# Nanobody design against a Runella RelE/ParE family toxin

The binder covers a helical surface on a type II toxin-antitoxin system RelE/ParE family toxin from Runella, where acidic and polar side chains flank a pair of phenylalanines. It is a 117-residue nanobody (VHH). All structures and binding effects here are computed, not measured.

Target sequence: MAKARLTKEAREDLENIFFELSEYSDAYAKDWTDDFFHQMELLEKFPHLGKIVAKMQMKSLREILVGKYNVTYAVSEEDILVLAIRHSSLK

Starting nanobody: DVQLVESGGGVVQPGGSLRLSCVASGYPLSRFLVGWYRQAPGKEREKVAHILSSGSAYYADSAKGRFTISRDESKNTVYLQMNSLRPEDTAAYYCRANLRSTAETYWGQGTLVTVSS

Predicted starting complex, target first:
């Protein structure tokens, strides 16, 4: 079973998102965060679910959408590393 | 029960400095995401700065280069150091703390900053 981990940048992205969402609504911030971690559990079972963004020899860069946020992660031998979490309209 | 008390506001001339303090009681401040906000008369409240659990700090454009947010865990206090103050910085300043584990938000009652020539 794959293990999902976050880089320092992705952890800070997560905290920034939570802080911003909770300014609007504590309930919404909680719901979004619960959904995010639920999606991480899903990725641990199915690491290749996300859309391919880039593919190299033994790993792929993939994205999933959680609410309006793109979660970019790398998959290597079923290890999952979340690299960034960015609002989809800020690309 | 968590309480936040701001202090350090006052009247200062343009170009002056003030340091605001936000003292938390009832829970360790290290468990919160903390930010400073301000509201000028007739304006909407706006974020000035916030500090993450890692210690990384983020600033509104109006505050960059002049304001510094910091945390002293031994005093359960978050500071906002305000330098090069301008009349447009005149506002009530509020501390906001958000406990991520419970999704609870706490606000202080505010401290007034007046910058006048």
């Amino acid at each position: 079973m794959a293990k999902a981990r976050l880089t320092k940048e992705a952890r800070e992205d997560l905290e920034n998102i939570f802080f911003e969402l909770s300014e609007y609504s504590d309930a919404y911030a909680k719901d979004w965060t619960d959904d995010f971690f639920h999606q991480m559990e899903l990725l641990e079972k199915f690491p290749h679910l996300g859309k391919i963004v880039a593919k190299m020899q033994m790993k792929s860069l993939r994205e999933i959408l959680v609410g309006k946020y793109n979660v970019t992660y790398a998959v290597s031998e079923e290890d999952i590393l979340v690299l960034a979490i960015r609002h989809s309209s800020l690309k | 029960d968590v309480q936040l008390v701001e202090s350090g506001g006052g009247v200062v001339q343009p170009g002056g400095s003030l340091r605001l303090s936000c003292v938390a009681s009832g829970y360790p401040l290290s468990r919160f995401l903390v930010g400073w906000y301000r509201q000028a008369p007739g304006k909407e409240r706006e974020k000035v700065a916030h500090i993450l659990s890692s210690g990384s700090a983020y600033y509104a454009d109006s505050a960059k280069g002049r304001f510094t947010i910091s945390r002293d865990e031994s005093k359960n206090t978050v500071y906002l150091q305000m330098n090069s103050l301008r009349p447009e910085d005149t506002a009530a300043y509020y501390c906001r703390a958000n406990l991520r584990s419970t999704a609870e938000t706490y606000w202080g009652q505010g401290t007034l900053v007046t910058v006048s020539s």

Numbering is sequential along each chain and follows no antibody scheme. All mutations are in the binder. Each variant is built on and compared with the reference, meaning the best design so far, and its mutations carry forward only if it becomes the new reference.

## Variant 1

The first variant combines p.Arg96Gly and p.Ala103Ser in CDR3. Arg96 packs against target Phe19 and Glu23 and hydrogen-bonds to Ser22 and the Phe19 backbone, while Ala103 only grazes the target. The pair is predicted to be strongly unfavorable for binding. No reliable pose emerges. Losing the arginine's contacts without replacement is a plausible cause, though neither mutation is isolated.

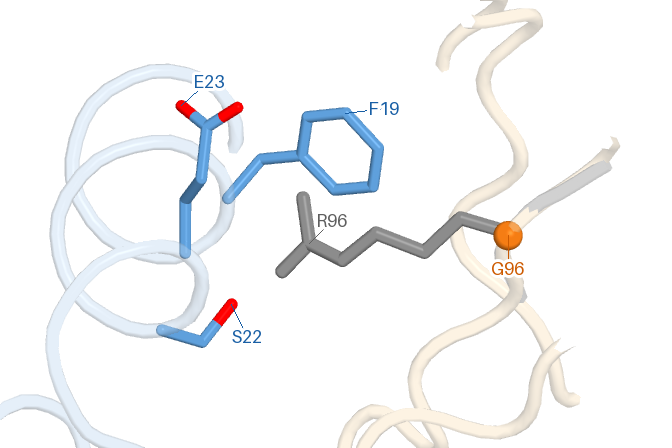
Mutation p.Arg96Gly is laid onto the earlier pose near target Phe19, Ser22 and Glu23, with the old side chain gray, the new residue orange and the target's residues blue. These views use one predicted model apiece and draw its polar contacts as dashes; only those that persist from model to model count as bonds in the text.

## Variant 2

This variant carries p.Gly35Asp, p.Leu52Ala, p.Ser56Gly and p.Asn98Asp. Gly35 brushes target Phe19, Leu52 rests on Glu12, Glu15 and Asn16, Ser56 hydrogen-bonds to Glu12, and Asn98 lies against Phe18 and Phe19. Modelled binding is far looser than the reference's, and the binder cannot be placed with confidence. Added carboxylates may suit this acidic, aromatic surface poorly, but the trimmed CDR2 side chains could also matter.

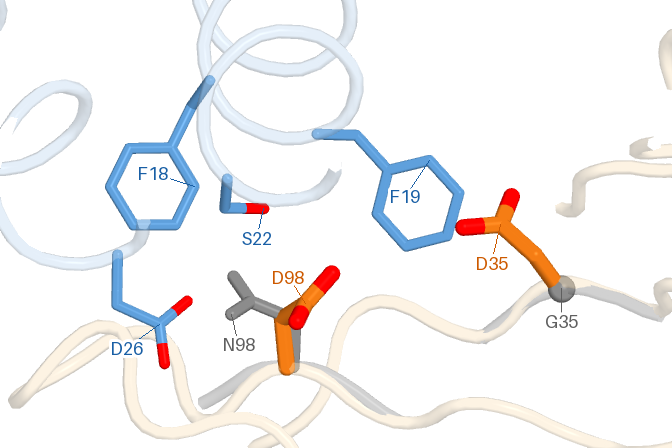
Mutations p.Asn98Asp and p.Gly35Asp are laid onto the earlier pose near target Phe18, Phe19, Ser22 and Asp26.

## Variant 3

Consider p.Arg100Phe, at a CDR3 position that packs against target Phe18. Predicted affinity rises, and this variant becomes the reference. Phe100 keeps that contact and adds target Leu14 and Phe37, although binder Asn98 leaves Phe18. An aromatic ring probably matches this nonpolar patch better than a charged side chain does.

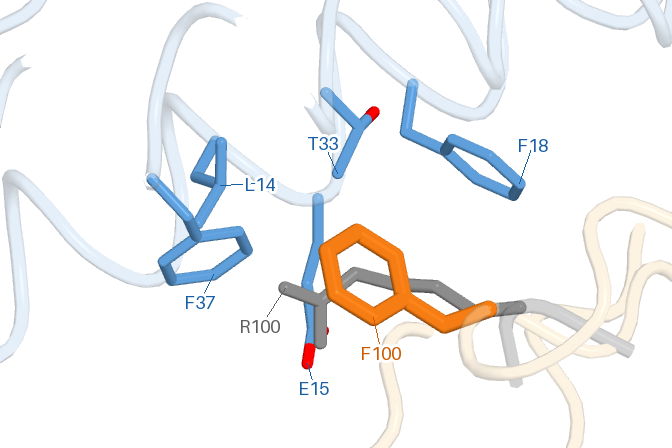
Mutation p.Arg100Phe is shown with target Leu14, Glu15, Phe18, Thr33 and Phe37.

## Variant 4

Next come p.Arg96Leu and p.Thr105Ser. Arg96 engages target Phe19, Ser22 and Glu23, and Thr105 hydrogen-bonds to Asp26 through both backbone and side chain. Together they are computed to be very unfavorable for binding. No dependable pose is found. Leucine cannot make the arginine's side-chain hydrogen bonds, and in this loop nothing appears to compensate.

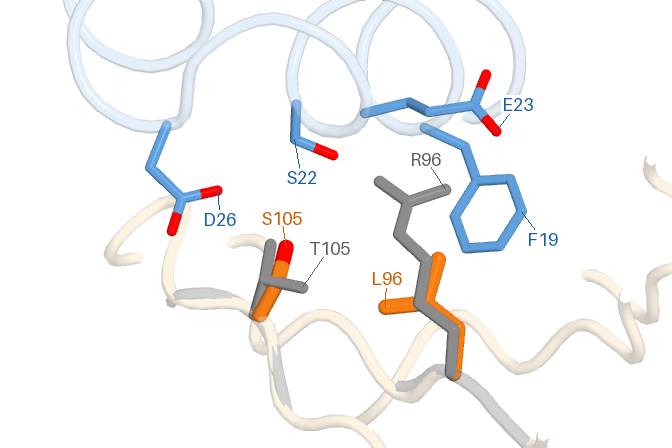
Mutations p.Arg96Leu and p.Thr105Ser are laid onto the earlier pose near target Phe19, Ser22, Glu23 and Asp26.

## Variant 5

Mutation p.Asn98Phe replaces a residue that now touches target Phe19 and hydrogen-bonds to Ser22. The binder is predicted to hold more loosely than the reference. Phe98 meets target Phe18 instead. Binder Arg96 gains a salt bridge to Asp26 but loses its bond to the Phe19 backbone, and binder Tyr37 stops packing on Phe19 and Glu23. Among these neighbors, the ring seems to disturb more than it adds.

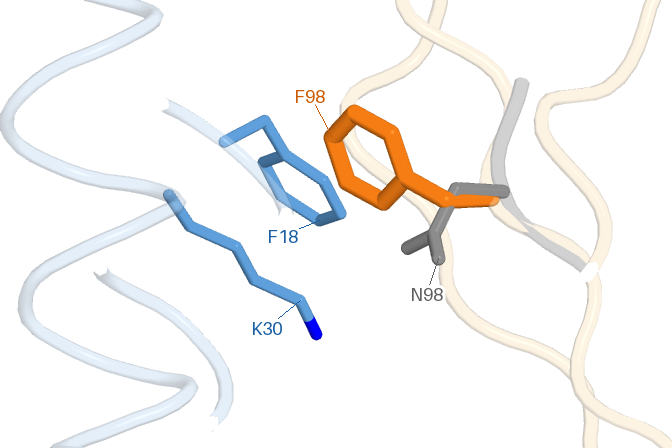
Mutation p.Asn98Phe is shown with target Phe18 and Lys30, the old binder laid onto the new pose.

## Variant 6

Consider p.Val34Thr, p.Ser56Gly, p.Arg96Gly and p.Phe100Gly together. Val34 skims target Phe19, Ser56 bonds to Glu12, Arg96 engages Phe19, Ser22 and Glu23, and Phe100 covers Leu14, Phe18 and Phe37. Expected affinity falls sharply, with no trustworthy pose. The glycines remove contacting side chains across the interface, probably too many at once.

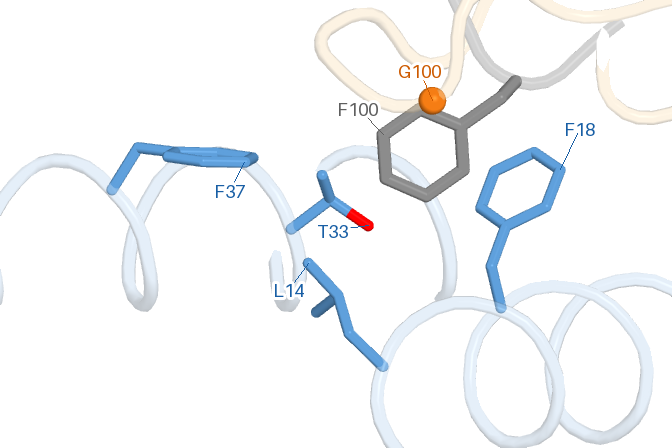
Mutation p.Phe100Gly is shown with target Leu14, Phe18, Thr33 and Phe37.

## Variant 7

Mutation p.Leu99Asp alters a CDR3 residue that hardly reaches target Phe18. It is predicted to be neutral for binding. Asp99 is just as peripheral, and binder Asn98 regains Phe18. The charge is probably tolerated because it stays out of the interface.

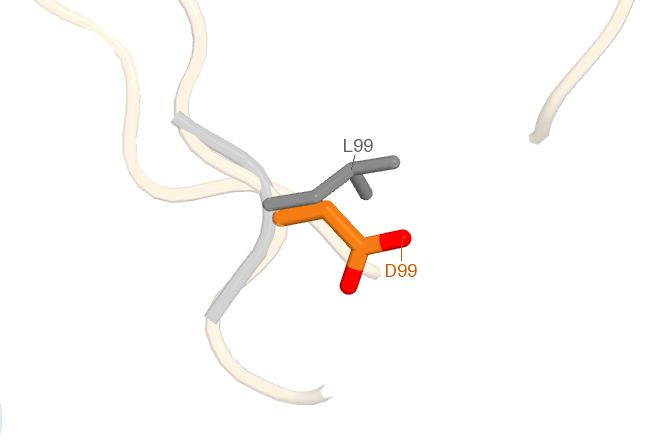
Mutation p.Leu99Asp is shown with no target residue close enough to draw.

## Variant 8

Mutation p.Gly35Met adds a side chain where the binder just brushes target Phe19. The modelled complex is much looser than the reference. Met35 packs against Phe19, but binder Tyr37 and Arg96 lose their hold on that residue. The methionine likely occupies space that the target's ring needs.

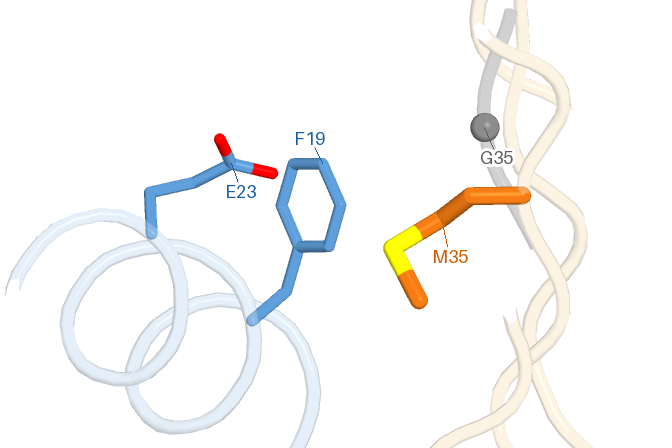
Mutation p.Gly35Met is shown with target Phe19 and Glu23.

## Variant 9

Consider p.Ser56Tyr with p.Thr105Tyr, where the old residues hydrogen-bond to target Glu12 and Asp26, respectively. Predicted affinity is greatly lowered. The tyrosines lean on those carboxylates without bonding to them. Binder Arg96 lets go of Phe19 and Ser22, although it and binder Lys47 gain salt bridges. Either bulky ring may be pushing the binder out of position.

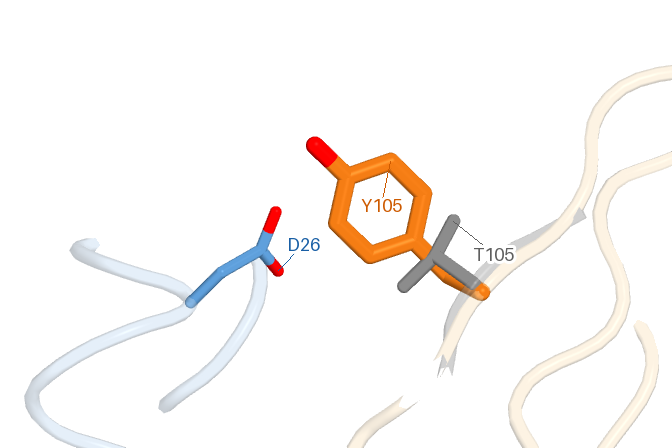
Mutation p.Thr105Tyr is shown with target Asp26, the old binder laid onto the new pose.

## Variant 10

This variant pairs p.Tyr58Asp with p.Arg96Ser. Tyr58 hydrogen-bonds to target Glu12, and Arg96 spans Phe19, Ser22 and Glu23. The pair is expected to be highly unfavorable for binding, and its pose is unresolved. Asp58 may repel Glu12, while Ser96 is probably too short to replace the arginine's packing.

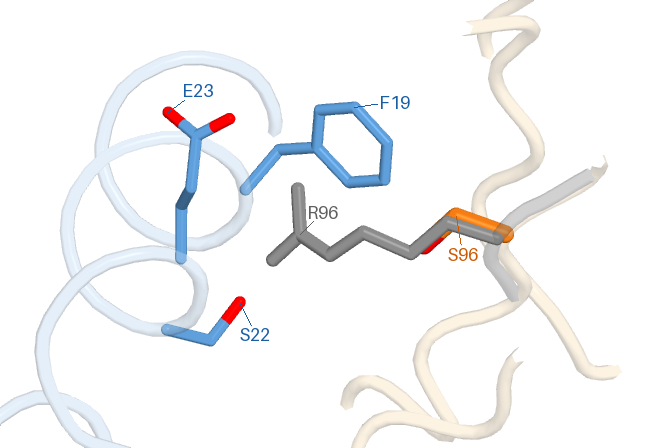
Mutation p.Arg96Ser is laid onto the earlier pose near target Phe19, Ser22 and Glu23.

## Variant 11

Here p.Ser53Gln, p.Tyr58Phe, p.Phe100Ser and p.Ala103Arg come together. Ser53 bonds to target Glu15 and Tyr58 to Glu12. Phe100 covers Leu14, Phe18 and Phe37, and Ala103 now rests on Phe18 and Lys30. Computed binding is far weaker than the reference's, with no convincing placement. Lost hydroxyls, the missing ring or an arginine beside target Lys30 could each contribute.

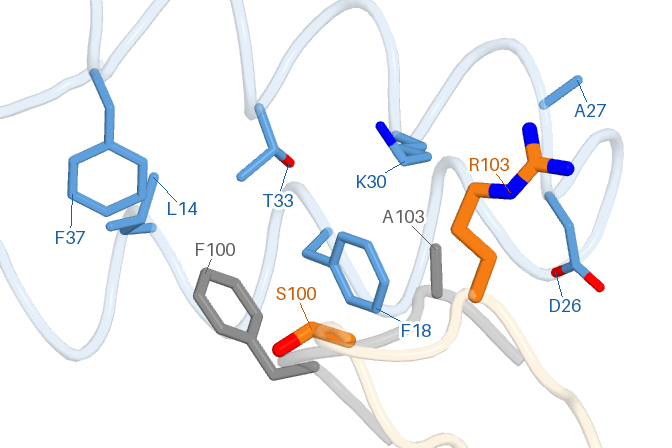
Mutations p.Ala103Arg and p.Phe100Ser are shown with target residues including Leu14, Phe18, Lys30 and Phe37.

## Variant 12

Consider p.Leu33Ala, p.Arg96Leu, p.Asn98Phe and p.Thr105Ser. Leu33, in CDR1, packs against target Glu15, Phe18 and Phe19. Arg96 engages Phe19, Ser22 and Glu23, Asn98 touches Phe19 and Ser22, and Thr105 bonds to Asp26. Predicted affinity is raised, and this variant becomes the reference.

The pose shifts. Phe98 now sits among target Leu14, Glu15, Phe18, Phe19 and Thr33. Leu96 packs on both phenylalanines, Ser105 on Phe18, and Ala33 on Glu15 and Phe19. Framework Tyr37 and Arg45 hydrogen-bond to the target backbone at Phe19 and Ser22, respectively. Binder Ser56 releases Glu12, and Phe100 and Ala103 leave Phe18.

Three of these mutations were predicted to weaken binding in variants 4 and 5, so their effects appear interdependent. Smaller residues at 33 and 96 may make room for Phe98, but no single mutation can take the credit.

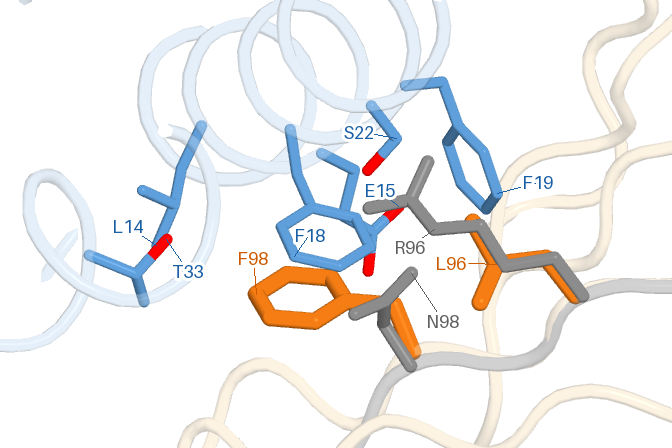
Mutations p.Asn98Phe and p.Arg96Leu are shown with target Leu14, Glu15, Phe18, Phe19, Ser22 and Thr33, the old binder laid onto the new pose.

## Variant 13

Mutation p.Phe98Leu replaces the ring lying among target Leu14, Glu15, Phe18, Phe19 and Thr33. It is predicted to be strongly unfavorable for binding. Leu98 reaches only Phe18, and binder Tyr37 loses Phe19 and Ser22. In this pose, hydrophobicity alone seems insufficient, and the site likely needs the ring's size and flat shape.

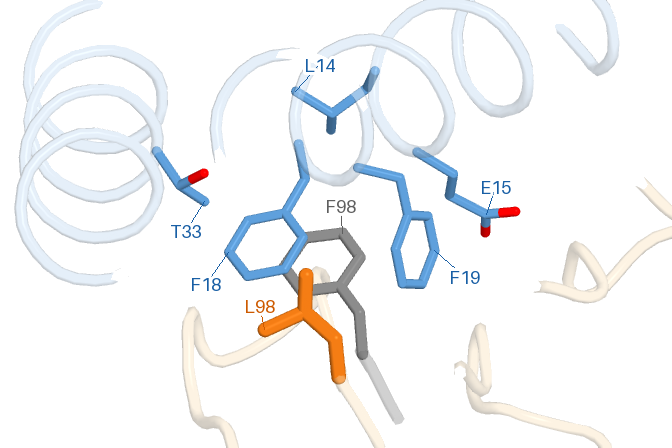
Mutation p.Phe98Leu is shown with target Leu14, Glu15, Phe18, Phe19 and Thr33.

## Variant 14

This variant combines p.Leu99Asn and p.Ala103Gly. Leu99 has no lasting target contact, while Ala103 now packs against target Phe37. The binder is modelled as tighter than the reference and replaces it. Asn99 stays clear of the target, Gly103 only skims Thr33 and Phe37, and binder Phe100 gains Glu15. These contacts do not explain the gain, though the loop may adopt its bound shape more easily.

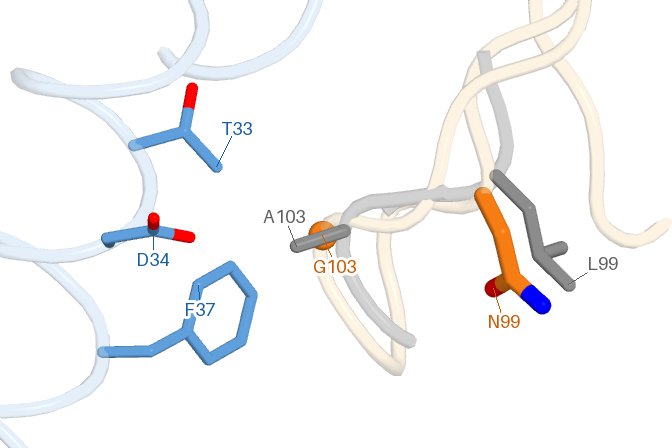
Mutations p.Ala103Gly and p.Leu99Asn are shown with target Thr33, Asp34 and Phe37.

## Variant 15

Consider p.Ser54Glu, at a CDR2 residue that hydrogen-bonds to target Glu12. Predicted affinity is essentially unchanged. Glu54 forms a salt bridge with target Arg11 instead, apparently an even trade.

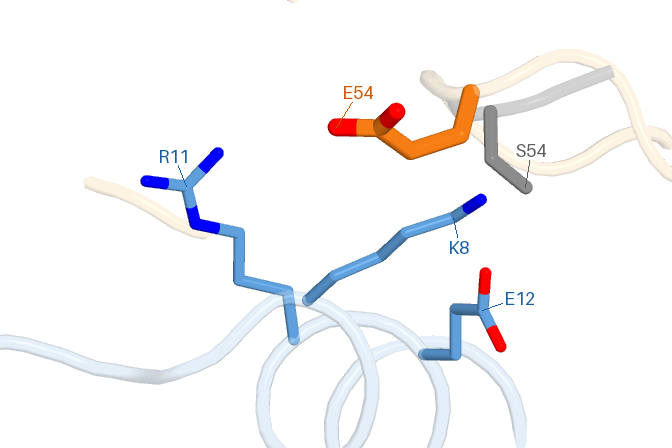
Mutation p.Ser54Glu is shown with target Lys8, Arg11 and Glu12.

## Variant 16

Mutation p.Ser101Met lengthens a CDR3 residue that grazes target Phe37. It is computed to be neutral for binding. Met101 comes no more firmly into contact, so its nonpolar surface probably goes unused.

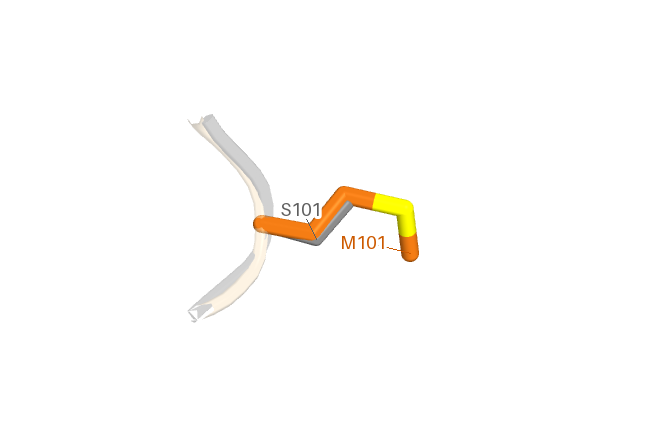
Mutation p.Ser101Met is shown without target residues, as none is near enough to draw.

## Variant 17

Mutation p.Pro28Thr changes a CDR1 residue with no persistent target contact. Expected binding is on par with the reference. Thr28 also stays away, suggesting that the interface does not depend on the proline's rigidity.

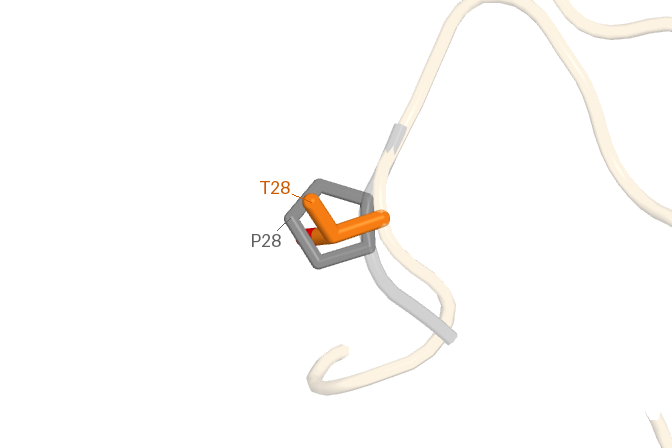
Mutation p.Pro28Thr is shown with no target residue within drawing range.

## Variant 18

Consider p.Ser105Leu, where the serine lies against target Phe18. Modelled affinity is lowered. Leu105 keeps that contact, but binder Tyr37 and Arg45 lose their bonds to the target backbone, despite new contacts from Tyr37 and Lys47. The larger side chain probably nudges the framework out of register.

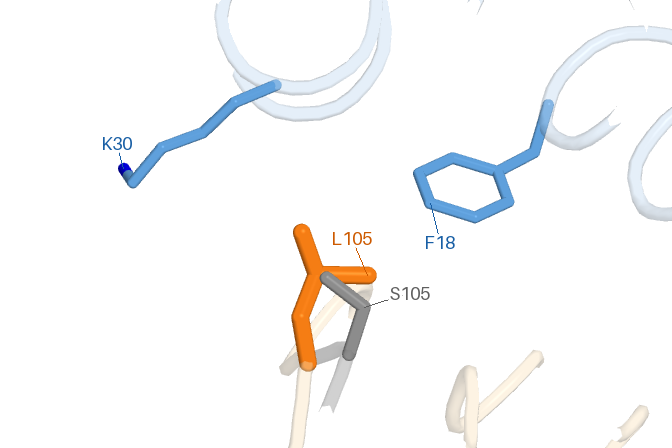
Mutation p.Ser105Leu is shown with target Phe18 and Lys30.

## The resulting design

Variant 14 is the best overall, with a confidently modelled interface and far better predicted binding than the start. It carries p.Leu33Ala, p.Arg96Leu, p.Asn98Phe, p.Leu99Asn, p.Arg100Phe, p.Ala103Gly and p.Thr105Ser.

Final nanobody: DVQLVESGGGVVQPGGSLRLSCVASGYPLSRFAVGWYRQAPGKEREKVAHILSSGSAYYADSAKGRFTISRDESKNTVYLQMNSLRPEDTAAYYCLAFNFSTGESYWGQGTLVTVSS

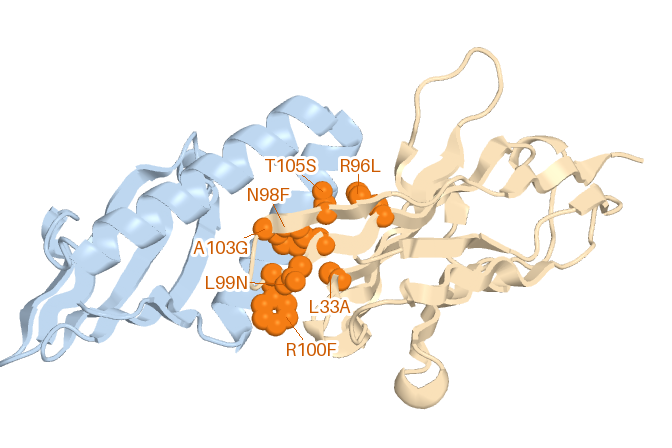
The whole final complex is shown with the target pale blue, the binder pale orange and side chains that differ from the start as orange spheres.

## What this target wants from a binder

The predictions favor nonpolar packing around target Leu14, Phe18 and Phe19. An aromatic ring at binder position 98 is central, provided it comes with suitable neighbors, here Ala33, Leu96 and Ser105. Phenylalanine is also preferred to arginine at 100, where it ends up against target Arg11 and Glu15.

Polar contacts surround this core. Binder His50, Ser53 and Ser54 hydrogen-bond to target Asn16, Glu15 and Glu12, respectively, with Leu52 and Tyr58 packing alongside. In the framework, Tyr37 and Arg45 bond to the target backbone, Lys47 pairs with Glu20, and Trp107 rests on Asp26.

The predictions argue against bulk at binder positions 35 and 105, shrinking Phe98, and removing Arg96 without rebuilding the packing around it. Positions 28, 54, 99 and 101 tolerate the substitutions tried, and little is expected from adding a side chain that cannot reach the target.